Engineer: A tryptophan sits on a strand at the binding site of our target, an ImmA/IrrE family metallo-endopeptidase from Phycisphaerae.

The target sequence is: MKTSYAVRVKRWRRSMSGCAWRTDYESGRSINWIEAPMPRTPISLAIFLHEVGHHAVGFQRYKRRCEEEYHVWLWAIEKMRELGIEPDERVLRRFDLSMRYAVGKALRRGVKNLPESLMQFAPPEAASPEAASPAA

The starting minibinder, 64 residues long, is: VEIIDSDADDDDPEDAAAYRRERERALASARAELGDPVRMYVSLDDADLPGSLFERLLRRELQY

Backbone model:
Amino acid sequence: MKTSYAVRVKRWRRSMSGCAWRTDYESGRSINWIEAPMPRTPISLAIFLHEVGHHAVGFQRYKRRCEEEYHVWLWAIEKMRELGIEPDERVLRRFDLSMRYAVGKALRRGVKNLPESLMQFAPPEAASPEAASPAA
Amino acid sequence: VEIIDSDADDDDPEDAAAYRRERERALASARAELGDPVRMYVSLDDADLPGSLFERLLRRELQY
Repeated sequence: MKTSYAVRVKRWRRSMSGCAWRTDYESGRSINWIEAPMPRTPISLAIFLHEVGHHAVGFQRYKRRCEEEYHVWLWAIEKMRELGIEPDERVLRRFDLSMRYAVGKALRRGVKNLPESLMQFAPPEAASPEAASPAA
Repeated sequence: VEIIDSDADDDDPEDAAAYRRERERALASARAELGDPVRMYVSLDDADLPGSLFERLLRRELQY
């Protein structure tokens, strides 16, 4: 399948992790790169698609990394479903933990005015105290 | 070359060193392909940073 964000895999990782990078050259040419686990399970597929998602969403579309991560995860989950693979418990927990880390990091660095879609992942004291309790 | 990474300066020195190594690896790959790029965008998965808070949380909560 050919798309406007065709990617090159530099190497297949043995861990459930990855990275994405894009290089721009003076000629105007660009190369979209990833490293990811080979997609063999729902979790490895999710991580693979997450790295592809950075290119699909675009590195400069959002100013904050946690915003980029959120939309990249949504993109990856949608693509899993398009491929007929439902995100399982492990994928959803990875999404949740990744977002909690990204949002927590942003708030520790003093980022203000995050949208509610991201504030749902904030630590309890940074989110509304009553909203973070089980009584929400 | 201009490197654009929204998480370039992490709080943890070990994480910062790991990010720097990954960026250098990415740049080396780019140079081997088409020479020096003018710009490079990088997004590293924090779970790939051994010893990071994120990795410890993943290991405790989400065993894979």

Analyst: Every structure and outcome we discuss is computed, not measured. The starting design has no reliable predicted placement on the target.

Engineer: The first trial puts glutamate in place of Tyr41 on the binder's second strand and tryptophan in place of Leu58 on its second helix. What happens?

Analyst: The pair ranks worse than the start. Neither design docks convincingly, so contacts cannot explain why.

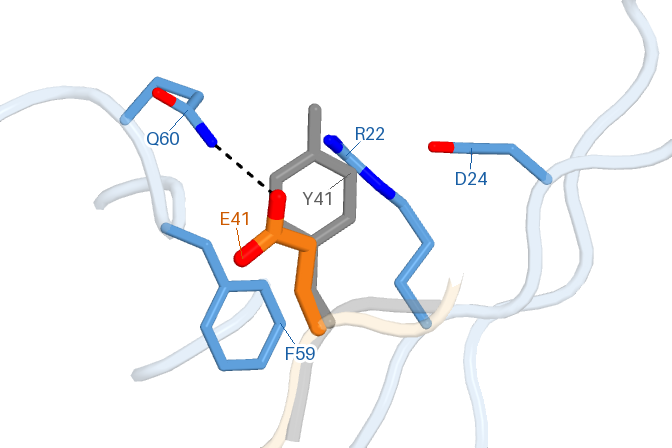
Glutamate (orange) in place of binder Tyr41 (gray), with target Arg22, Asp24, Phe59 and Gln60 in blue. In every panel, a dashed line is a polar contact in that particular model; the discussion ignores those that don't recur across predictions.

Engineer: What about isoleucine in place of both Tyr41 and the second helix's Phe54, with aspartate in place of Gln63 in the tail?

Analyst: Predicted affinity falls. Two aromatic rings go and a charge arrives, but without a trustworthy pose I cannot assign a cause.

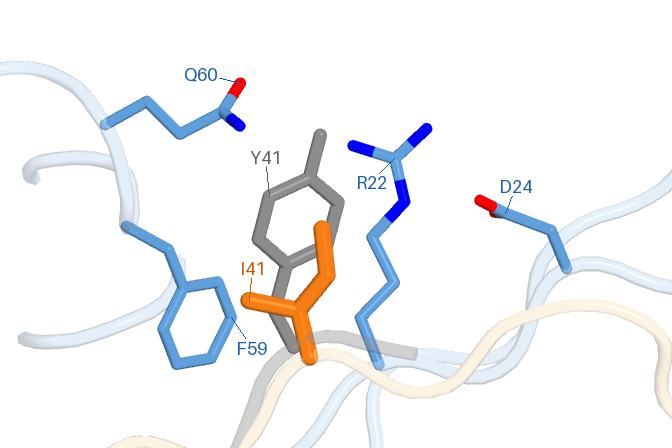
Isoleucine in place of binder Tyr41, with target Arg22, Asp24, Phe59 and Gln60.

Engineer: And valine in place of Arg39, on the second strand?

Analyst: That mutation is predicted to be deleterious, although valine generally suits strands. The binder's placement remains uncertain.

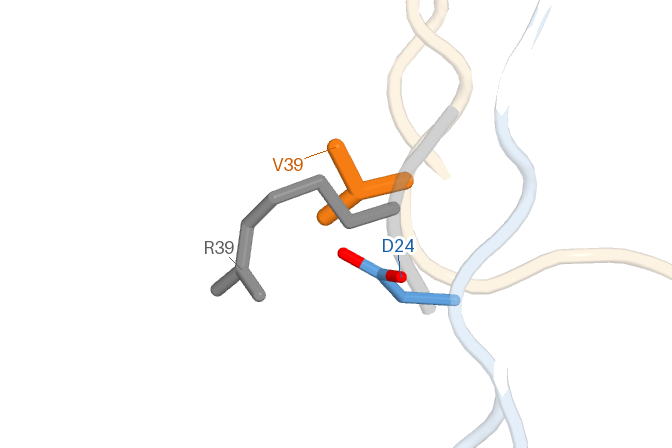
Valine in place of binder Arg39, with target Asp24.

Engineer: How does asparagine in place of Gly35 fare, in the loop after the first helix?

Analyst: It is inferior to the start by the score. Glycine's flexibility may help that turn, but no dependable complex supports the inference.

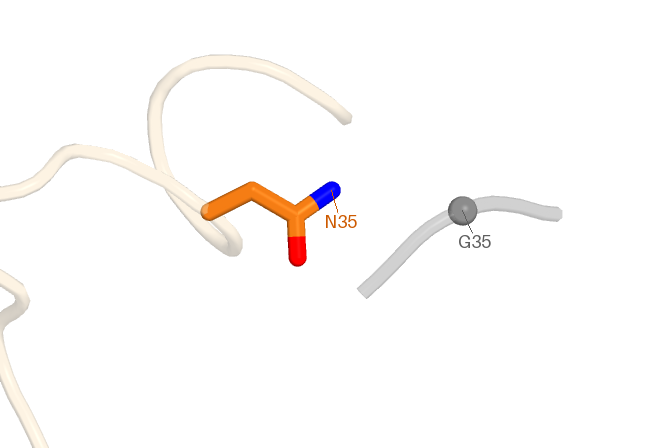
Asparagine in place of binder Gly35, with the old binder overlaid on the new pose and no target residue near enough to draw.

Engineer: Take two loop mutations, serine in place of Pro37 and glutamine in place of Asp48.

Analyst: Together they rank worse. They remove a rigid residue and a negative charge, and the interface is still unresolved.

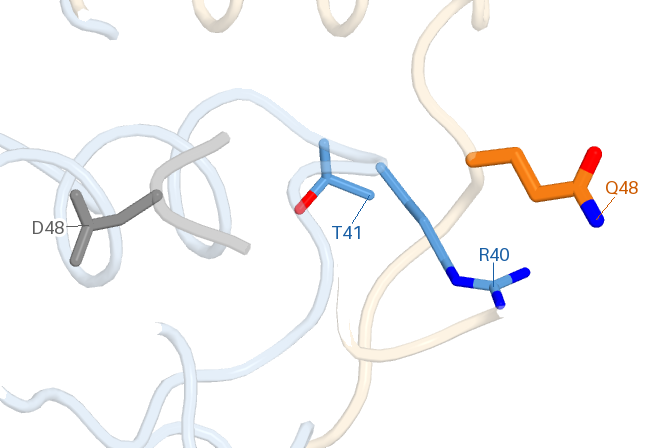
Glutamine in place of binder Asp48, with target Arg40 and Thr41 and the old binder overlaid on the new pose.

Engineer: What of asparagine in place of Tyr41, with tryptophan in place of the loop residue Ala47?

Analyst: Predicted affinity drops. Each trial replacing Tyr41 loses ground, which suggests the tyrosine is useful, though none changes it alone or yields credible contacts.

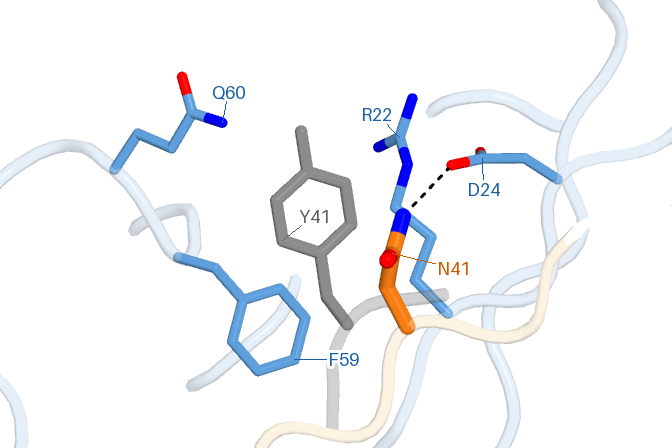
Asparagine in place of binder Tyr41, with target Arg22, Asp24, Phe59 and Gln60.

Engineer: And phenylalanine in place of Glu33, on the first helix?

Analyst: It is predicted to be deleterious, so the start remains the running best. Losing an acid might matter against a site so rich in arginine and lysine, but the pose is too uncertain to tell.

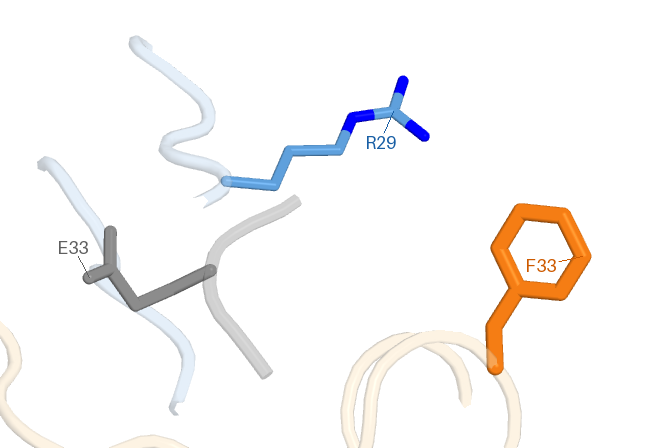
Phenylalanine in place of binder Glu33, with target Arg29 and the old binder overlaid on the new pose.

Engineer: What comes of leucine in place of Ala26 on that helix, with glutamine in place of the terminal Tyr64?

Analyst: This ranks far better and becomes the running best. The binder now has a defined pose, with Leu26 resting against target Cys19 and Trp21, while its Gln64 makes no lasting contact. Leucine plausibly covers a hydrophobic patch that alanine is too short to reach, although the two mutations are never separated.

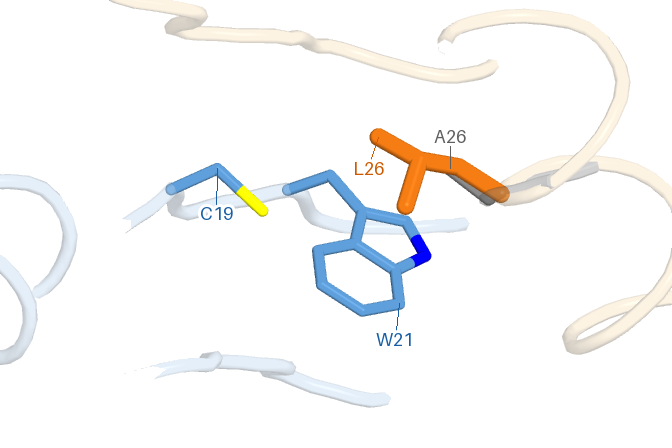
Leucine in place of binder Ala26, with target Cys19 and Trp21.

Engineer: On that background, what does arginine in place of Leu53 do in the second helix?

Analyst: Predicted affinity rises, and the mutation is kept. Leucine only grazes target Tyr101, whereas the longer arginine lies against it, which may explain the gain. Elsewhere, binder Asp10 loses its salt bridge to target Lys105, and binder Leu26 and Pro37 slip off target Cys19 and Thr23, respectively.

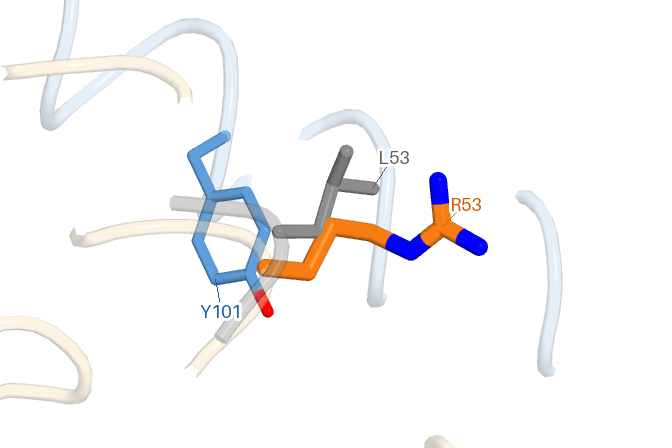
Arginine in place of binder Leu53, with target Tyr101.

Engineer: How about proline in place of Asp46 and serine in place of Asp48, in the loop after the second strand?

Analyst: The pair is predicted to be neutral and is not retained. Proline keeps the aspartate's contact with target Tyr101 but loses its salt bridge to Lys105. Serine gives up a bridge to target Arg13, only brushing it and Ser17. New bridges, from binder Asp11 to target Arg108 and binder Glu33 to target Lys10, may compensate.

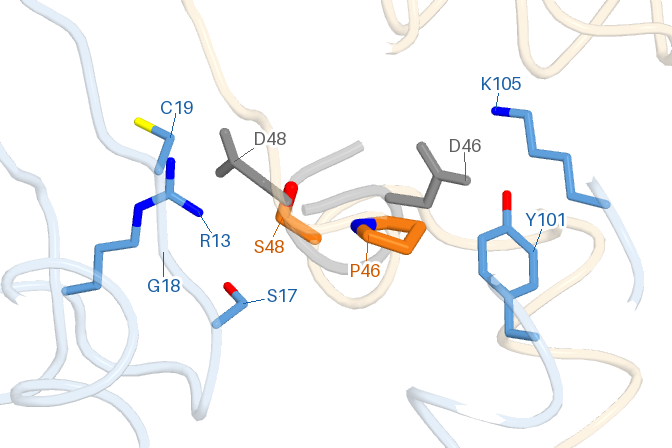
Proline in place of binder Asp46 and serine in place of Asp48, with target Arg13, Ser17, Tyr101 and Lys105.

Engineer: And arginine in place of Tyr19, on the first helix?

Analyst: It ranks about level with the running best, which stays. The tyrosine has no consistent partner, and arginine lands near the like charges of target Arg65 and Lys105. Any repulsion may be offset as binder Asp10 and Asp11 pair with target Lys105 and Arg108.

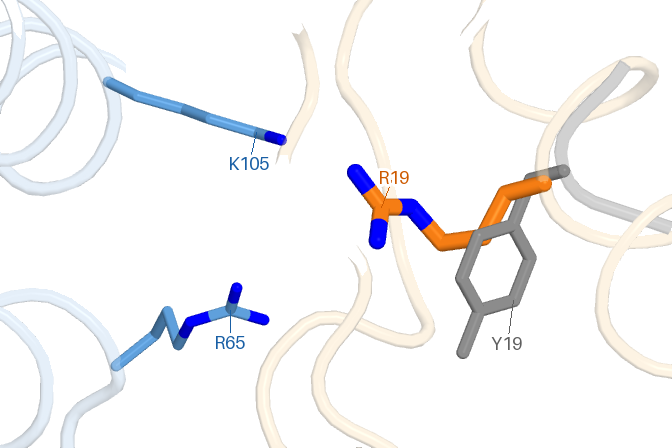
Arginine in place of binder Tyr19, with target Arg65 and Lys105.

Engineer: What does proline in place of Asp46 do alone?

Analyst: Predicted affinity is essentially unchanged, so the running best stands. Again the contact with target Tyr101 survives and the bridge to Lys105 goes. Binder Asp7 and Asp10 now engage that lysine, which may make Asp46 dispensable.

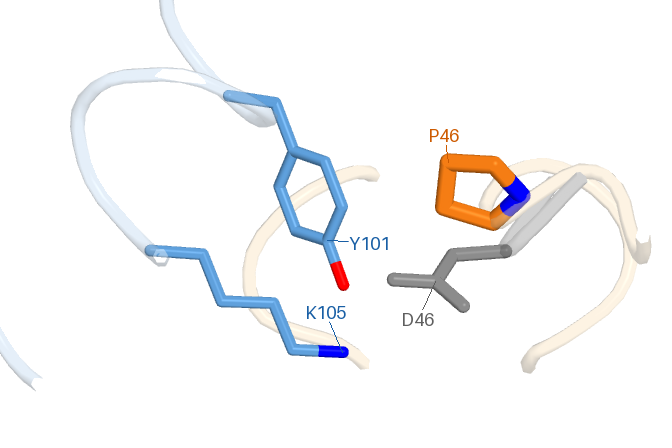
Proline in place of binder Asp46, with target Tyr101 and Lys105.

Engineer: Suppose arginine in place of Tyr19 and proline in place of Asp46 come with tyrosine in place of Leu34, at the first helix's end.

Analyst: The combination is predicted to stabilize the complex, and all three carry forward. Leucine already touches target Tyr25, Arg29 and Ile31. The larger tyrosine also reaches target Trp33 and Arg8, hydrogen bonding to the latter. Binder Arg19 and Pro46 sit as before, while Asp7 and Asp10 gain contacts with target Lys105. Since the other two mutations are neutral singly, tyrosine is a tempting explanation, but the gain may need the combination.

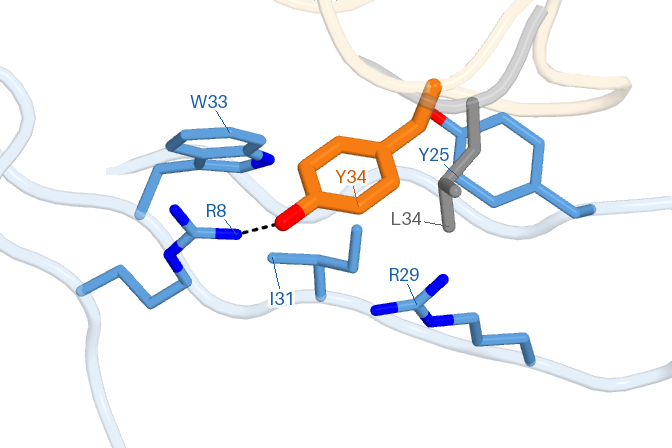
Tyrosine in place of binder Leu34, with target Arg8, Tyr25, Arg29, Ile31 and Trp33.

Engineer: What about leucine in place of Met40 on the second strand, with aspartate in place of Arg53?

Analyst: The result is level by the score, and neither is kept. Leucine holds methionine's contact with target Trp21 but not Thr23. Binder Arg53 by now sits near the positive target Arg108 rather than against Tyr101, so its earlier packing looks inessential. Aspartate removes that like-charge pairing but finds no steady partner, while binder Asp9 and Asp11 pick up target Arg109.

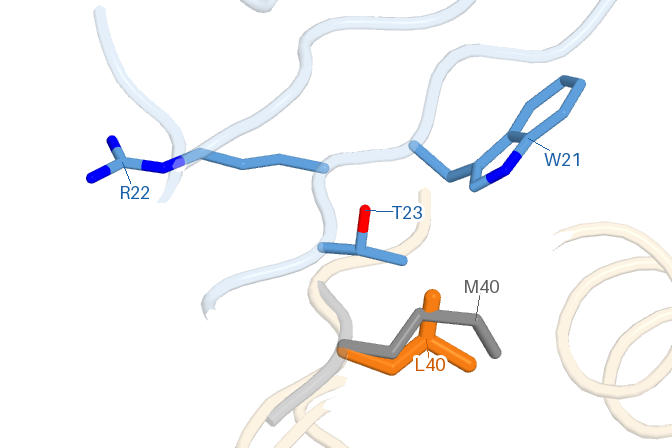
Leucine in place of binder Met40, with target Trp21, Arg22 and Thr23.

Engineer: And glycine in place of Tyr34?

Analyst: It is predicted to be neutral, and tyrosine stays. The ring's packing and hydrogen bond vanish, leaving a faint touch on target Tyr25. Binder Asp36 gains a backbone hydrogen bond to target Glu26, which may compensate despite their like charges. This cautions against crediting the tyrosine alone for the earlier gain.

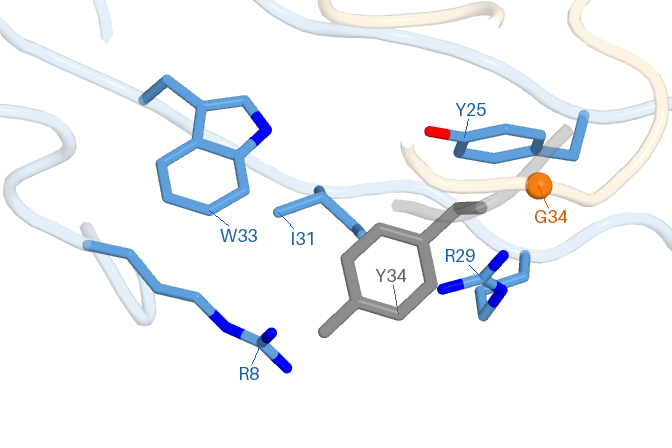
Glycine in place of binder Tyr34, with target Arg8, Tyr25, Arg29, Ile31 and Trp33.

Engineer: How does alanine in place of Asp48 compare?

Analyst: It is superior by the score and joins the running best. A salt bridge to target Arg13 gives way to glancing contact with Arg13, Ser17 and Gly18, and binder Leu44 settles against target Cys19. The loop may fit better with a small nonpolar residue. Charge removal alone is a doubtful explanation, since serine and glutamine bring no gain here, albeit alongside other mutations.

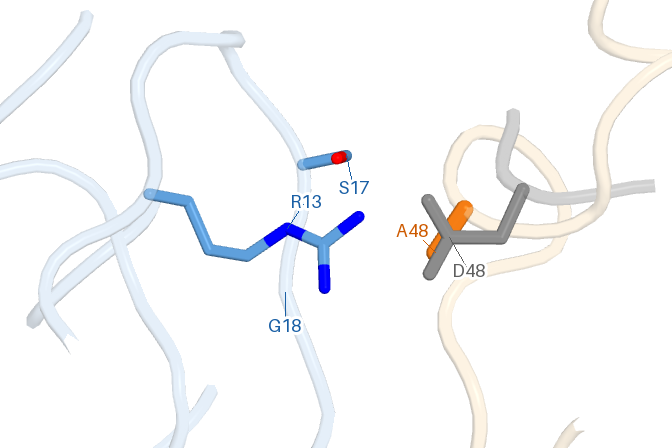
Alanine in place of binder Asp48, with target Arg13, Ser17 and Gly18.

Engineer: What happens with leucine in place of Glu33 and histidine in place of Tyr34?

Analyst: Predicted affinity falls sharply, and the binder no longer docks reliably. In the running best, Glu33 bridges to target Arg8 and Lys10 and lies against Trp33, while binder Tyr34 contacts target Tyr25, Arg29 and Ile31. Position 34 tolerates glycine, and phenylalanine at 33 also ranks worse, so I suspect the lost glutamate, though histidine may contribute.

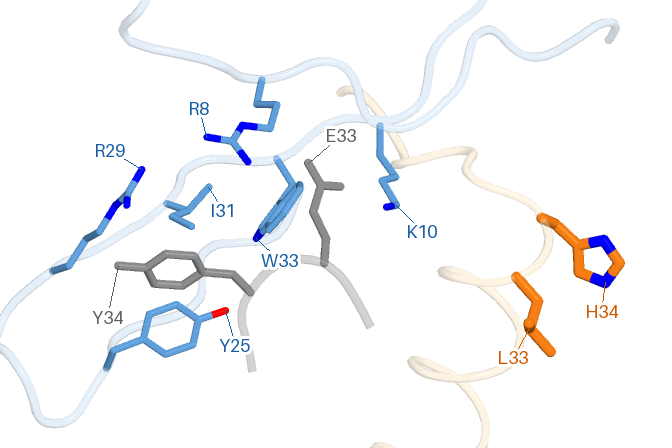
Leucine in place of binder Glu33 and histidine in place of Tyr34, overlaid on the earlier pose, with target Arg8, Lys10, Tyr25, Arg29, Ile31 and Trp33.

Engineer: Which design is best overall?

Analyst: The one carrying Arg19, Leu26, Tyr34, Pro46, Ala48, Arg53 and Gln64. It ranks far better than the start, with a confidently predicted interface.

Its sequence is: VEIIDSDADDDDPEDAAARRRERERLLASARAEYGDPVRMYVSLDPAALPGSRFERLLRRELQQ

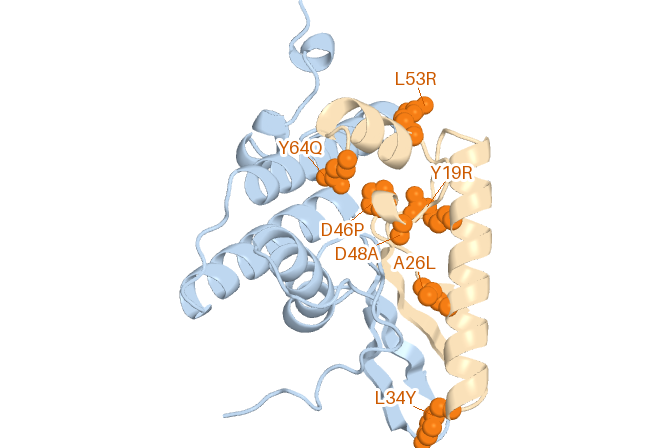
The final complex, with the target pale blue, the binder pale orange and side chains that differ from the start as orange spheres.

Engineer: So what does this target want from a binder?

Analyst: The predictions favor a strand, binder residues 38 to 45, whose backbone pairs with the target from Gly18 to Asp24. Around it they favor hydrophobic side chains: binder Leu26, Met40 and Val42 cover target Trp21, and binder Phe54, Leu58 and Leu62 gather on target Leu97. Binder Tyr41 lays its ring against target Arg22, Phe59 and Gln60.

Acids meet the basic surroundings, with binder Glu33 facing target Arg8 and Lys10, and binder Asp7, Asp9, Asp10 and Asp11 facing target Arg65, Lys105, Arg108 and Arg109. Many of these roles rest on modelled contacts alone, and not every salt bridge helps: binder position 48 does better with alanine, and 46 accepts proline. The predictions argue against stripping the acid from 33 and, more tentatively, against leaving alanine at 26 or replacing Gly35, Arg39 or Tyr41.